Researcher: The target is the bacterial molybdopterin synthase catalytic subunit: MCDVRETPLDVDEVLAAVKRPDAGAVALFVGDVRDHNAGQRVTLLEYEAYVSMAIAEMRRIVAELEAELPNTRLAAVHRIGKLRVGDTAILCAASSPHRAEAFQAGRALIDRIKERVPVWKREHGNEGPYWVGWEDARVPPPEQRKG

The starting binder is: NKEAEDFKKFLKRNSGSFFLNGKKYTAESFEKLMKEQFSRAGLEVKKVKRKKIGKNLVAFTFFLKDGDEIEFKSRVESLQ

Folding the sequences together gives this model.
């Protein structure tokens, strides 16, 4: 299962996609939106991707890893659009008979997605702890900012 | 073709400063990634120009065979 969507991600969906009777181990990576710029900022982050091409690249990565680790099953889902700190941006899961291969496949999956899948964070007019648009209560409407 | 046109529209809509999924790129690796994405969409890149526009910030202009130009601004690693 590889998907890119604008809706919140579901951990149970991703775990179900890799579940199988002969897999005793599942590794899960949860990539949440961090506040690592947020010592000085409260941000709404906007992620963009060309969905069909992003999914196609994710599928190529999964096929590569399944050939390299043939007893694994992999799933990855990326969220795009407007995300807040703490929202889940990506889920990656890998199942295998034993934990060593599950962790190996899971790590390789997230590493290769970050290297190869073009998901962009857009930074327009980003000049500090303010939000682009009107979703942040700390930025008043334009007609109220005359001064 | 339709996919190529849709991809060009997507890129023009997003031709501002951005980071790619939290991963930092060298100027070379960013250019390589974008050439691959253009090629997968059926767009041929004639040449690429780079312009340093700030510390670790580069403007890339991709000149396409059909005469279109698409600019991206991206942060890059300081490695050359």
């Amino acid at each position: 299962m590889c998907d890119v969507r604008e809706t919140p991600l579901d951990v149970d969906e991703v775990l179900a996609a890799v579940k199988r009777p002969d897999a005793g181990a599942v590794a899960l990576f949860v990539g949440d939106v961090r506040d690592h710029n947020a010592g000085q900022r409260v941000t709404l982050l906007e992620y963009e991707a060309y969905v069909s091409m992003a999914i196609a690249e994710m599928r190529r990565i999964v096929a590569e890893l399944e050939a390299e680790l043939p007893n694994t099953r992999l799933a990855a889902v990326h969220r795009i659009g407007k995300l807040r700190v703490g929202d889940t941006a990506i889920l990656c899961a890998a199942s295998s008979p034993h934990r060593a291969e599950a962790f190996q496949a899971g790590r390789a999956l997230i590493d290769r997605i970050k290297e190869r899948v073009p998901v962009w964070k857009r930074e327009h007019g980003n000049e500090g702890p303010y939000w682009v648009g009107w979703e942040d209560a700390r930025v008043p409407p334009p007609e109220q900012r005359k001064g | 073709n339709k996919e190529a046109e849709d991809f060009k529209k997507f890129l023009k809509r997003n031709s501002g400063s951005f980071f790619l999924n939290g991963k930092k790129y060298t100027a070379e690796s960013f250019e390589k990634l974008m050439k691959e994405q253009f090629s997968r969409a059926g767009l041929e890149v004639k040449k690429v120009k780079r312009k340093k526009i700030g510390k670790n910030l580069v403007a890339f202009t991709f000149f396409l065979k059909d005469g279109d130009e698409i600019e991206f601004k991206s942060r890059v690693e300081s490695l050359q």

Modeller: Every structure here is a computed model of binder and target together, and every outcome is predicted from those models rather than measured.

Researcher: So if I introduce Ser74→Asp into the binder, does binding go down?

Modeller: No, predicted binding goes up. The starting binder has no reliable placement on the target, whereas this mutant settles with Asp74, on its third strand, hydrogen-bonded to target Trp120. A carboxylate is a good acceptor for the indole NH, which may help fix the orientation. This mutant becomes the incumbent, the design that further mutations build on and are compared with.

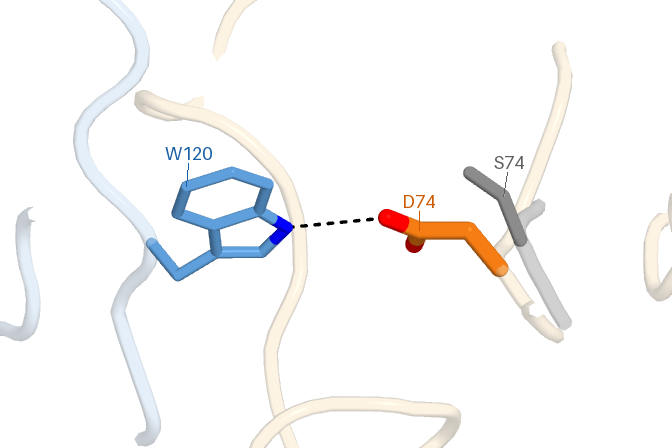
Ser74→Asp beside target Trp120, with the old binder laid onto the new pose, the old side chain gray, the new one orange and the target blue. Each close-up shows one of several predicted models, with close polar atoms joined by dashes; the discussion ignores those that don't recur across predictions.

Researcher: Is Gln37→Trp/Arg40→Trp likely to make the binder stickier?

Modeller: No, it is predicted to be less sticky. On the binder's second helix, Trp37 keeps glutamine's contacts with target Met53 and Pro118 and adds Trp120, while position 40 trades target Arg60 for Met53 and Ala56. Elsewhere, binder Phe10 and Asn14 leave target Glu48, and binder Phe19 loses its backbone hydrogen bond to target Lys121. Fitting two bulky rings may disturb the rest of the interface.

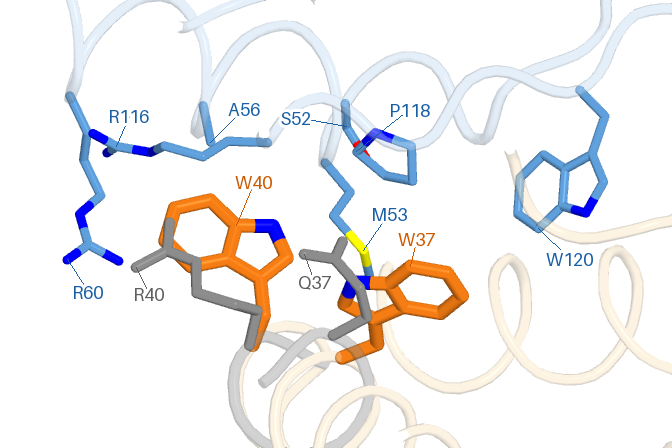
Gln37→Trp/Arg40→Trp among target Met53, Ala56, Arg60, Pro118 and Trp120.

Researcher: Does Phe7→Glu/Lys24→Val reduce affinity?

Modeller: Yes, computed affinity falls sharply, and no dependable binding mode remains. Phe7, on the binder's first helix, normally rests against target Tyr50 and Met53, a greasy patch that probably tolerates a charge poorly. Binder Lys24, in a loop, has no lasting contact in the incumbent, though its mutation could still contribute.

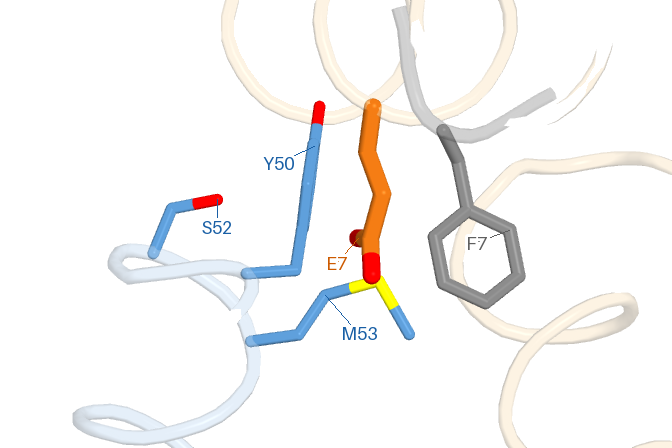
Phe7→Glu laid onto the earlier pose, near target Tyr50 and Met53.

Researcher: Does Asp6→Phe/Lys24→Val strengthen the binder's hold?

Modeller: No, the modelled hold gets weaker. Asp6 on the binder's first helix lies against target Tyr50, and a phenyl ring could in principle stack there. But the mutant cannot be placed with confidence, so its contacts cannot explain the loss.

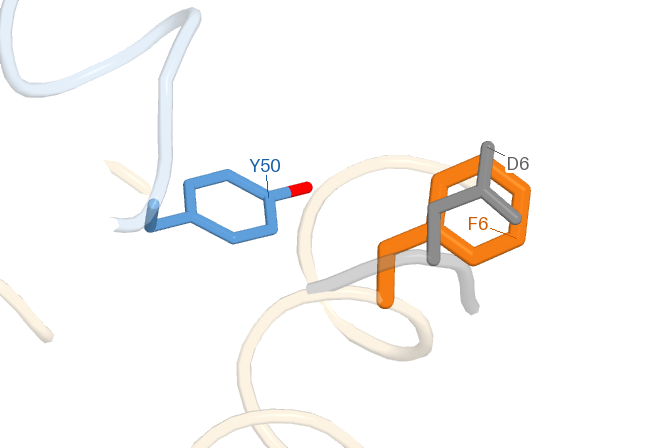
Asp6→Phe beside target Tyr50.

Researcher: True or false: Lys24→Tyr/Arg40→Asp binds less tightly than the incumbent.

Modeller: True, it is predicted to bind less tightly. Binder Arg40 touches target Arg60 despite their like charges, so an acid might seem a better partner. Yet with the binder's loop position 24 also changed, the docking becomes uncertain, and no benefit from the charge reversal shows.

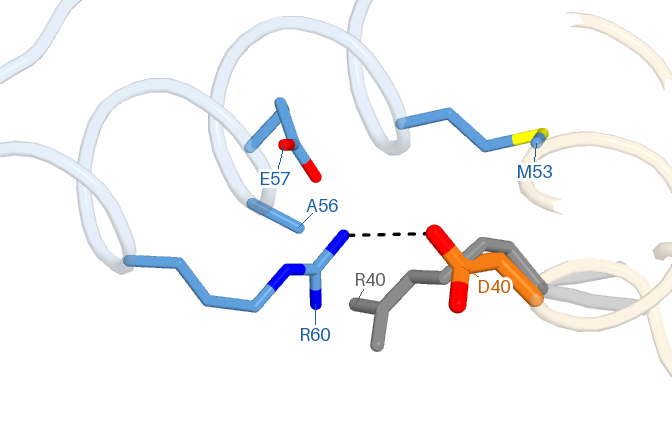
Arg40→Asp near target Met53, Glu57 and Arg60.

Researcher: Briefly: Phe10→Met/Leu20→Tyr and binding?

Modeller: Greatly impairs it in the prediction, leaving no trustworthy pose. Phe10 on the binder's first helix covers target Glu48, Ala49, Tyr50 and Trp120, while binder loop residue Leu20 meets target Pro118 and Trp120. Methionine lacks the flat ring, and tyrosine is larger and more polar than leucine, so either could spoil the fit.

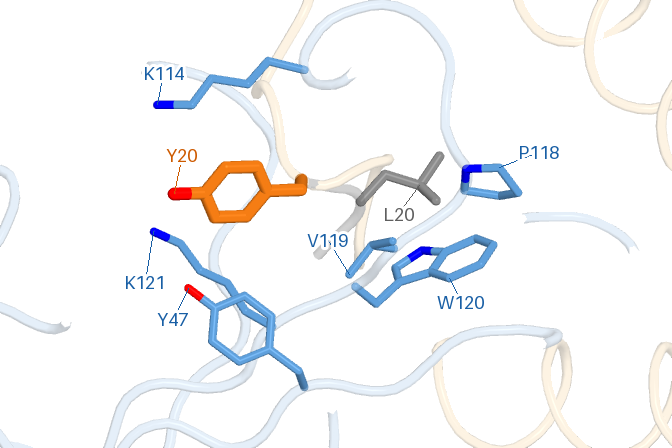
Leu20→Tyr near target Pro118, Val119 and Trp120.

Researcher: If I introduce Val58→Ala, does binding go down?

Modeller: No, predicted binding holds about steady. This position on the binder's second strand makes no persistent target contact with either side chain, so trimming it apparently costs little. The incumbent keeps valine.

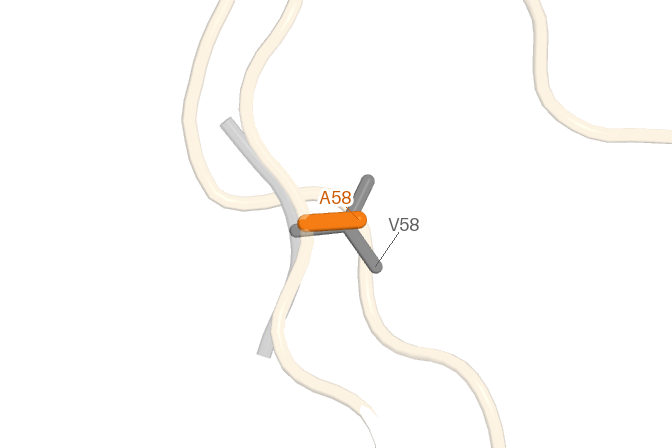
Val58→Ala, with no target residue close enough to draw.

Researcher: Is Leu20→Asp/Asn21→Ser likely to make it stickier?

Modeller: No, it is expected to be far less sticky, and its placement is unresolved. Aspartate puts a charge where binder Leu20 meets the rings of target Pro118 and Trp120, plausibly a costly swap. Binder Asn21 touches target Val119 and shares a backbone hydrogen bond with it. Serine has the same backbone groups but may support the loop differently.

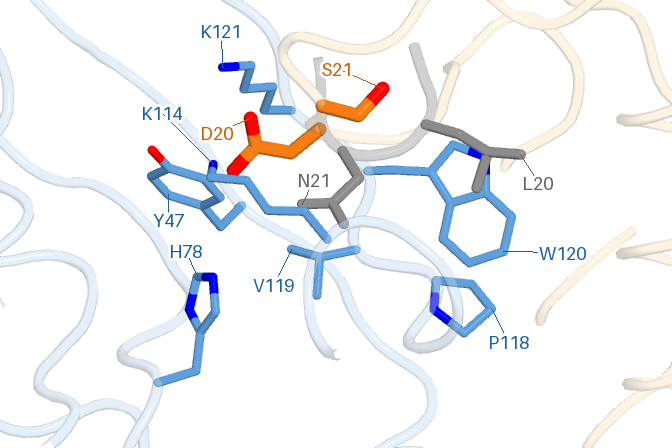
Leu20→Asp/Asn21→Ser laid onto the earlier pose, near target Pro118, Val119 and Trp120.

Researcher: Does Tyr25→Lys/Asn56→Tyr reduce affinity?

Modeller: No, predicted affinity increases. Both positions are in binder loops. Tyr25 only grazes target Lys114 and Glu115, and neither its replacement nor either residue at position 56 keeps a regular contact, so the contacts leave the gain unexplained. Both mutations join Asp74 in the incumbent.

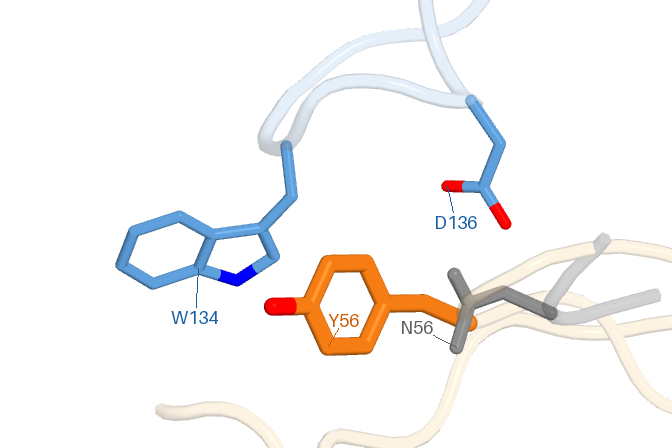
Asn56→Tyr with target Trp134 and Asp136.

Researcher: Does Arg13→Phe/Asn14→Gly strengthen the hold?

Modeller: No, computed binding gets weaker. On the binder's first helix, Arg13 brushes target Glu48 and Asn14 sits against it, while neither replacement engages the target. Losing a positive charge near that acid may matter, as may glycine's tendency to loosen helices.

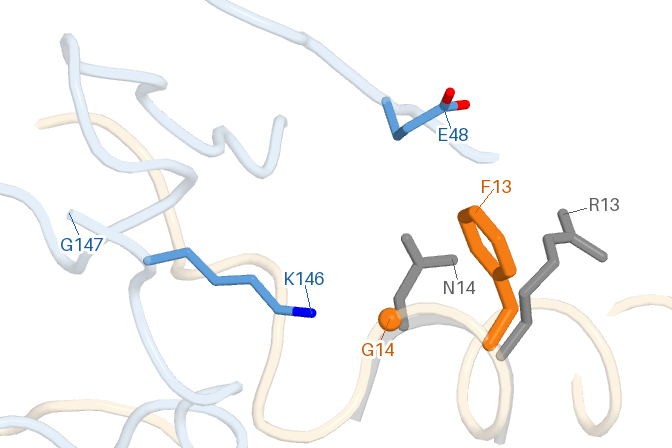
Arg13→Phe/Asn14→Gly with target Glu48, Lys146 and Gly147.

Researcher: True or false: Phe10→Leu/Lys73→Thr binds less tightly than the incumbent.

Modeller: True, much less tightly by prediction, with no convincing pose. Lys73 on the binder's third strand has no stable target contact, so suspicion falls on losing Phe10's broad contact with target Glu48 through Tyr50 and Trp120. Leucine, like methionine, is hydrophobic, which hints that the ring's shape matters, although neither mutation appears alone.

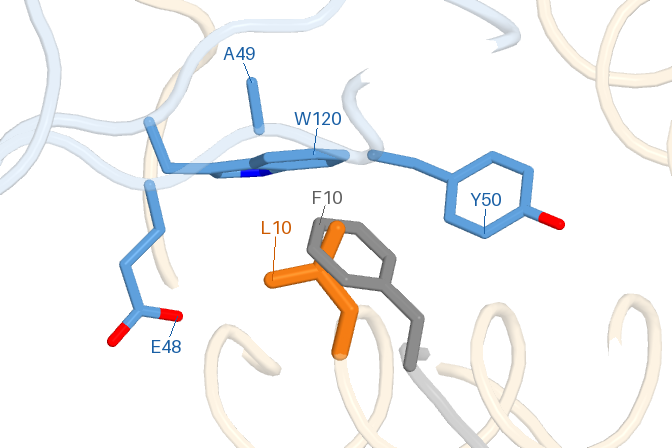
Phe10→Leu with target Glu48, Ala49, Tyr50 and Trp120.

Researcher: Briefly: Phe18→Gln/Lys24→Leu and binding?

Modeller: Severely impairs modelled binding. Binder loop residue Phe18 spans target Glu46, Glu48, Trp120, Lys121 and Arg122. Glutamine touches only target Lys121, with a backbone hydrogen bond, and Val132. The binder shifts, and its Phe19 gives up target Trp131 and the bond to Lys121 for contacts with Pro118 and Trp120. Binder position 24 stays unengaged.

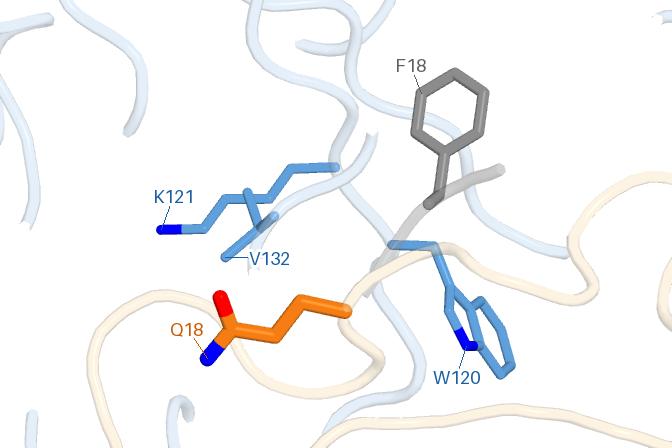
Phe18→Gln with target Trp120, Lys121 and Val132, the old binder laid onto the new pose.

Researcher: So if I introduce Phe7→His/Leu33→Met, does binding go down?

Modeller: Yes, predicted binding drops steeply, and the binder finds no clear seat. Histidine keeps a ring at position 7 but is smaller and more polar, perhaps a poor match for target Tyr50 and Met53. Leu33 on the binder's second helix leans on target Arg116 and Pro118, so the more flexible methionine may share the blame.

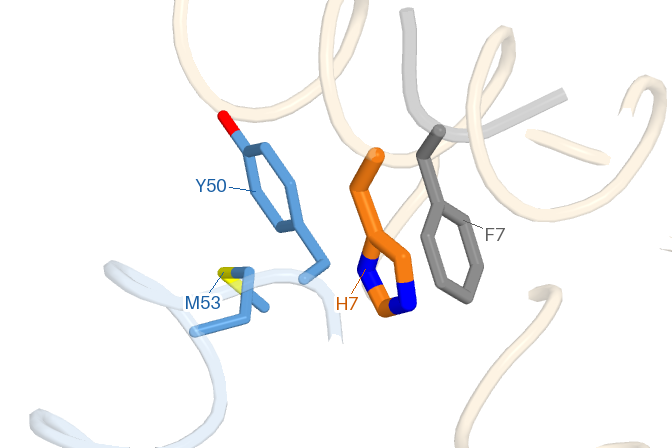
Phe7→His beside target Tyr50 and Met53.

Researcher: Is Ser17→Asn/Leu33→His likely to make it stickier?

Modeller: No, the prediction is far less sticky. Binder loop position 17 hydrogen-bonds to target Arg122 either way. Binder His33 still touches target Pro118 but exchanges leucine's packing against Arg116 for a hydrogen bond to its backbone. Burying a polar ring may be costly, though such modest contact changes hardly explain so large a loss.

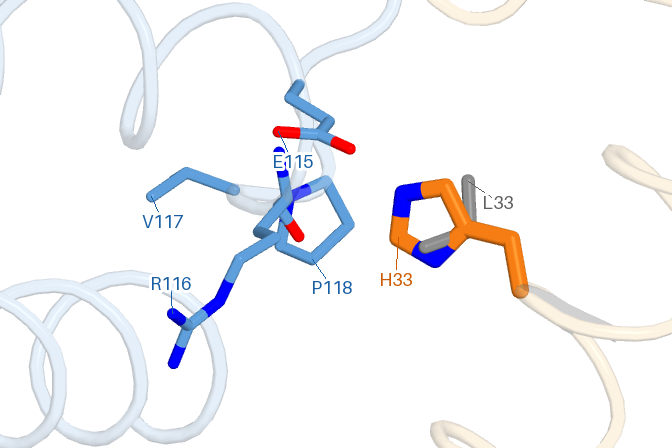
Leu33→His near target Arg116 and Pro118.

Researcher: Does Phe18→Gln alone reduce affinity?

Modeller: Yes, computed affinity decreases greatly. Of the ring's target partners, glutamine retains only Lys121, again bonding to its backbone. The pose shifts once more: binder Phe19 loses target Trp131 and its own bond to Lys121, and binder Leu20 leaves target Pro118. This mutation suffices for a large loss, suggesting that Phe18 holds the loop in register along the target strand.

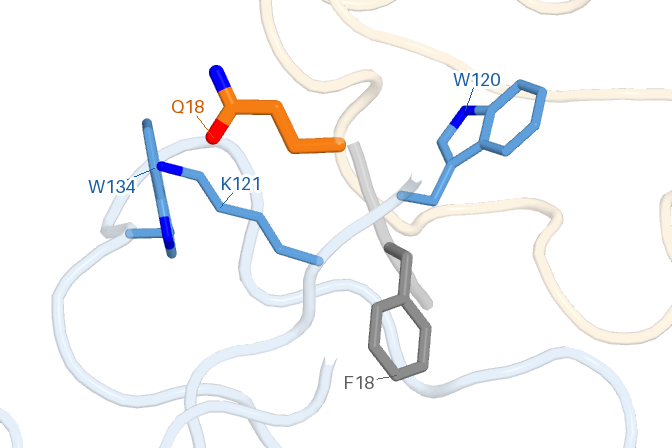
Phe18→Gln with target Trp120, Lys121 and Trp134, the old binder laid onto the new pose.

Researcher: Does Lys23→Arg/Gln37→Tyr strengthen the hold?

Modeller: Yes, it strengthens predicted binding. Binder Tyr37 keeps target Met53 and Pro118, adds Arg116 and Trp120, and hydrogen-bonds to the Arg116 backbone. Slimmer than tryptophan and tipped with a hydroxyl, it may suit this spot better, although some neighbouring contacts lapse, including binder Leu33 with target Arg116. Binder loop position 23 goes from no lasting contact to skimming target Lys114. Tyrosine is the likelier contributor, but it is not isolated, and both mutations enter the incumbent.

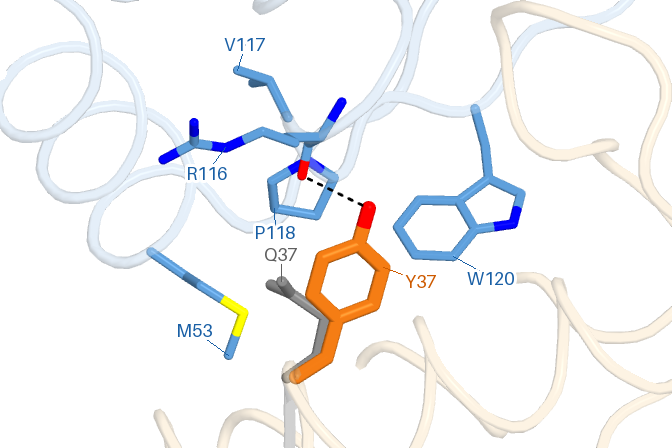
Gln37→Tyr among target Met53, Arg116, Pro118 and Trp120.

Researcher: True or false: Tyr37→Val binds less tightly than the incumbent.

Modeller: True, modelled binding is looser. The short valine reaches only target Pro118, giving up Met53, Trp120 and Arg116 with its hydrogen bond. Binder Asp74 also loses its bond to target Trp120. With Arg23 still in the binder, this supports a contribution from tyrosine itself.

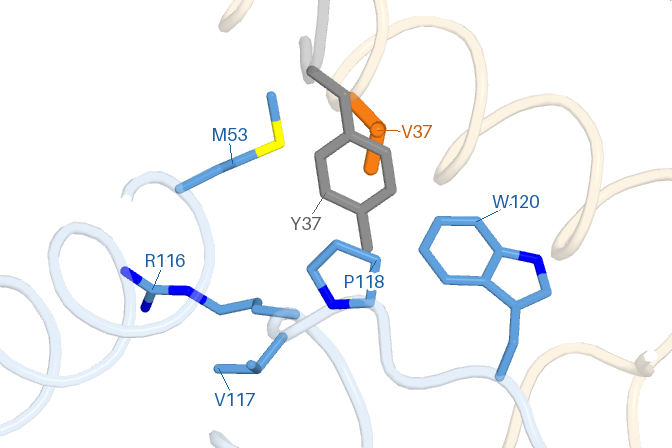
Tyr37→Val among target Met53, Arg116, Pro118 and Trp120.

Researcher: Briefly: Phe19→Leu/Arg40→Asp and binding?

Modeller: Impairs it, as predicted from the model. Binder Leu19 keeps the backbone bond to target Lys121 and the contact with Trp131, and adds Val132. Binder Arg40 forms a salt bridge with target Glu57 while close to Arg60; aspartate bridges to Arg60 but sits close to Glu57. The reversal appears merely to exchange one repulsion for another, and either mutation could cause the loss.

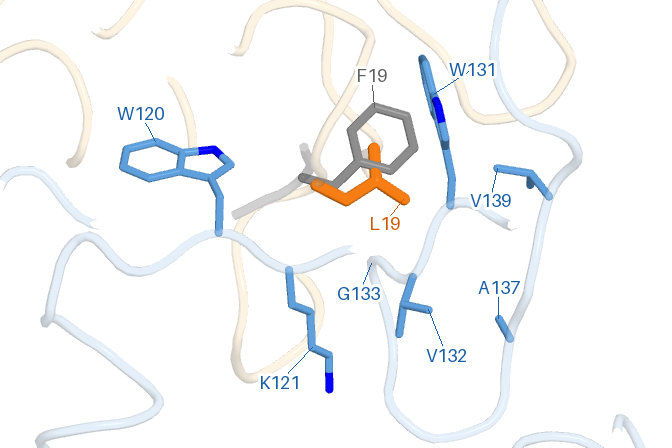
Phe19→Leu near target Lys121, Trp131 and Val132.

Researcher: Which design comes out best overall?

Modeller: The one carrying Lys23→Arg/Tyr25→Lys/Gln37→Tyr/Asn56→Tyr/Ser74→Asp. It is predicted to bind far better than the start, with a confidently modelled interface. Its sequence is: NKEAEDFKKFLKRNSGSFFLNGRKKTAESFEKLMKEYFSRAGLEVKKVKRKKIGKYLVAFTFFLKDGDEIEFKDRVESLQ

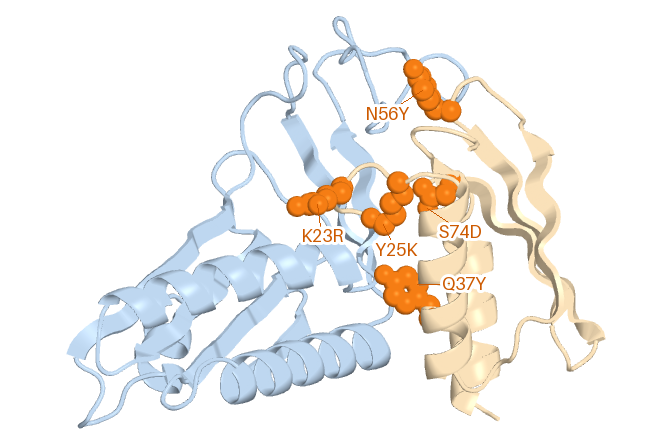
The final complex, with the target pale blue, the binder pale orange and side chains that differ from the start as orange spheres.

Researcher: What does this target want from a binder?

Modeller: The predictions favor hydrophobic packing around target Trp120, supplied by binder Phe10, Phe18, Leu20, Met34, Tyr37 and Phe72, with Asp74 as a hydrogen-bond partner. Single mutations give the clearest support for phenylalanine at binder position 18, tyrosine at 37 and aspartate at 74. Paired mutations suggest also keeping phenylalanine at 7 and 10, against target Tyr50, and leucine at 20 and 33. The backbones of binder Phe19 and Asn21 are best left paired with target Lys121 and Val119.

The predictions disfavor polar or charged replacements at those hydrophobic positions, and smaller side chains in place of the rings. More tentatively, they argue against tryptophans at both 37 and 40, or an acid at 40, where the target presents both charges. An added local contact is not enough if the binder's loop loses its alignment with the target strand.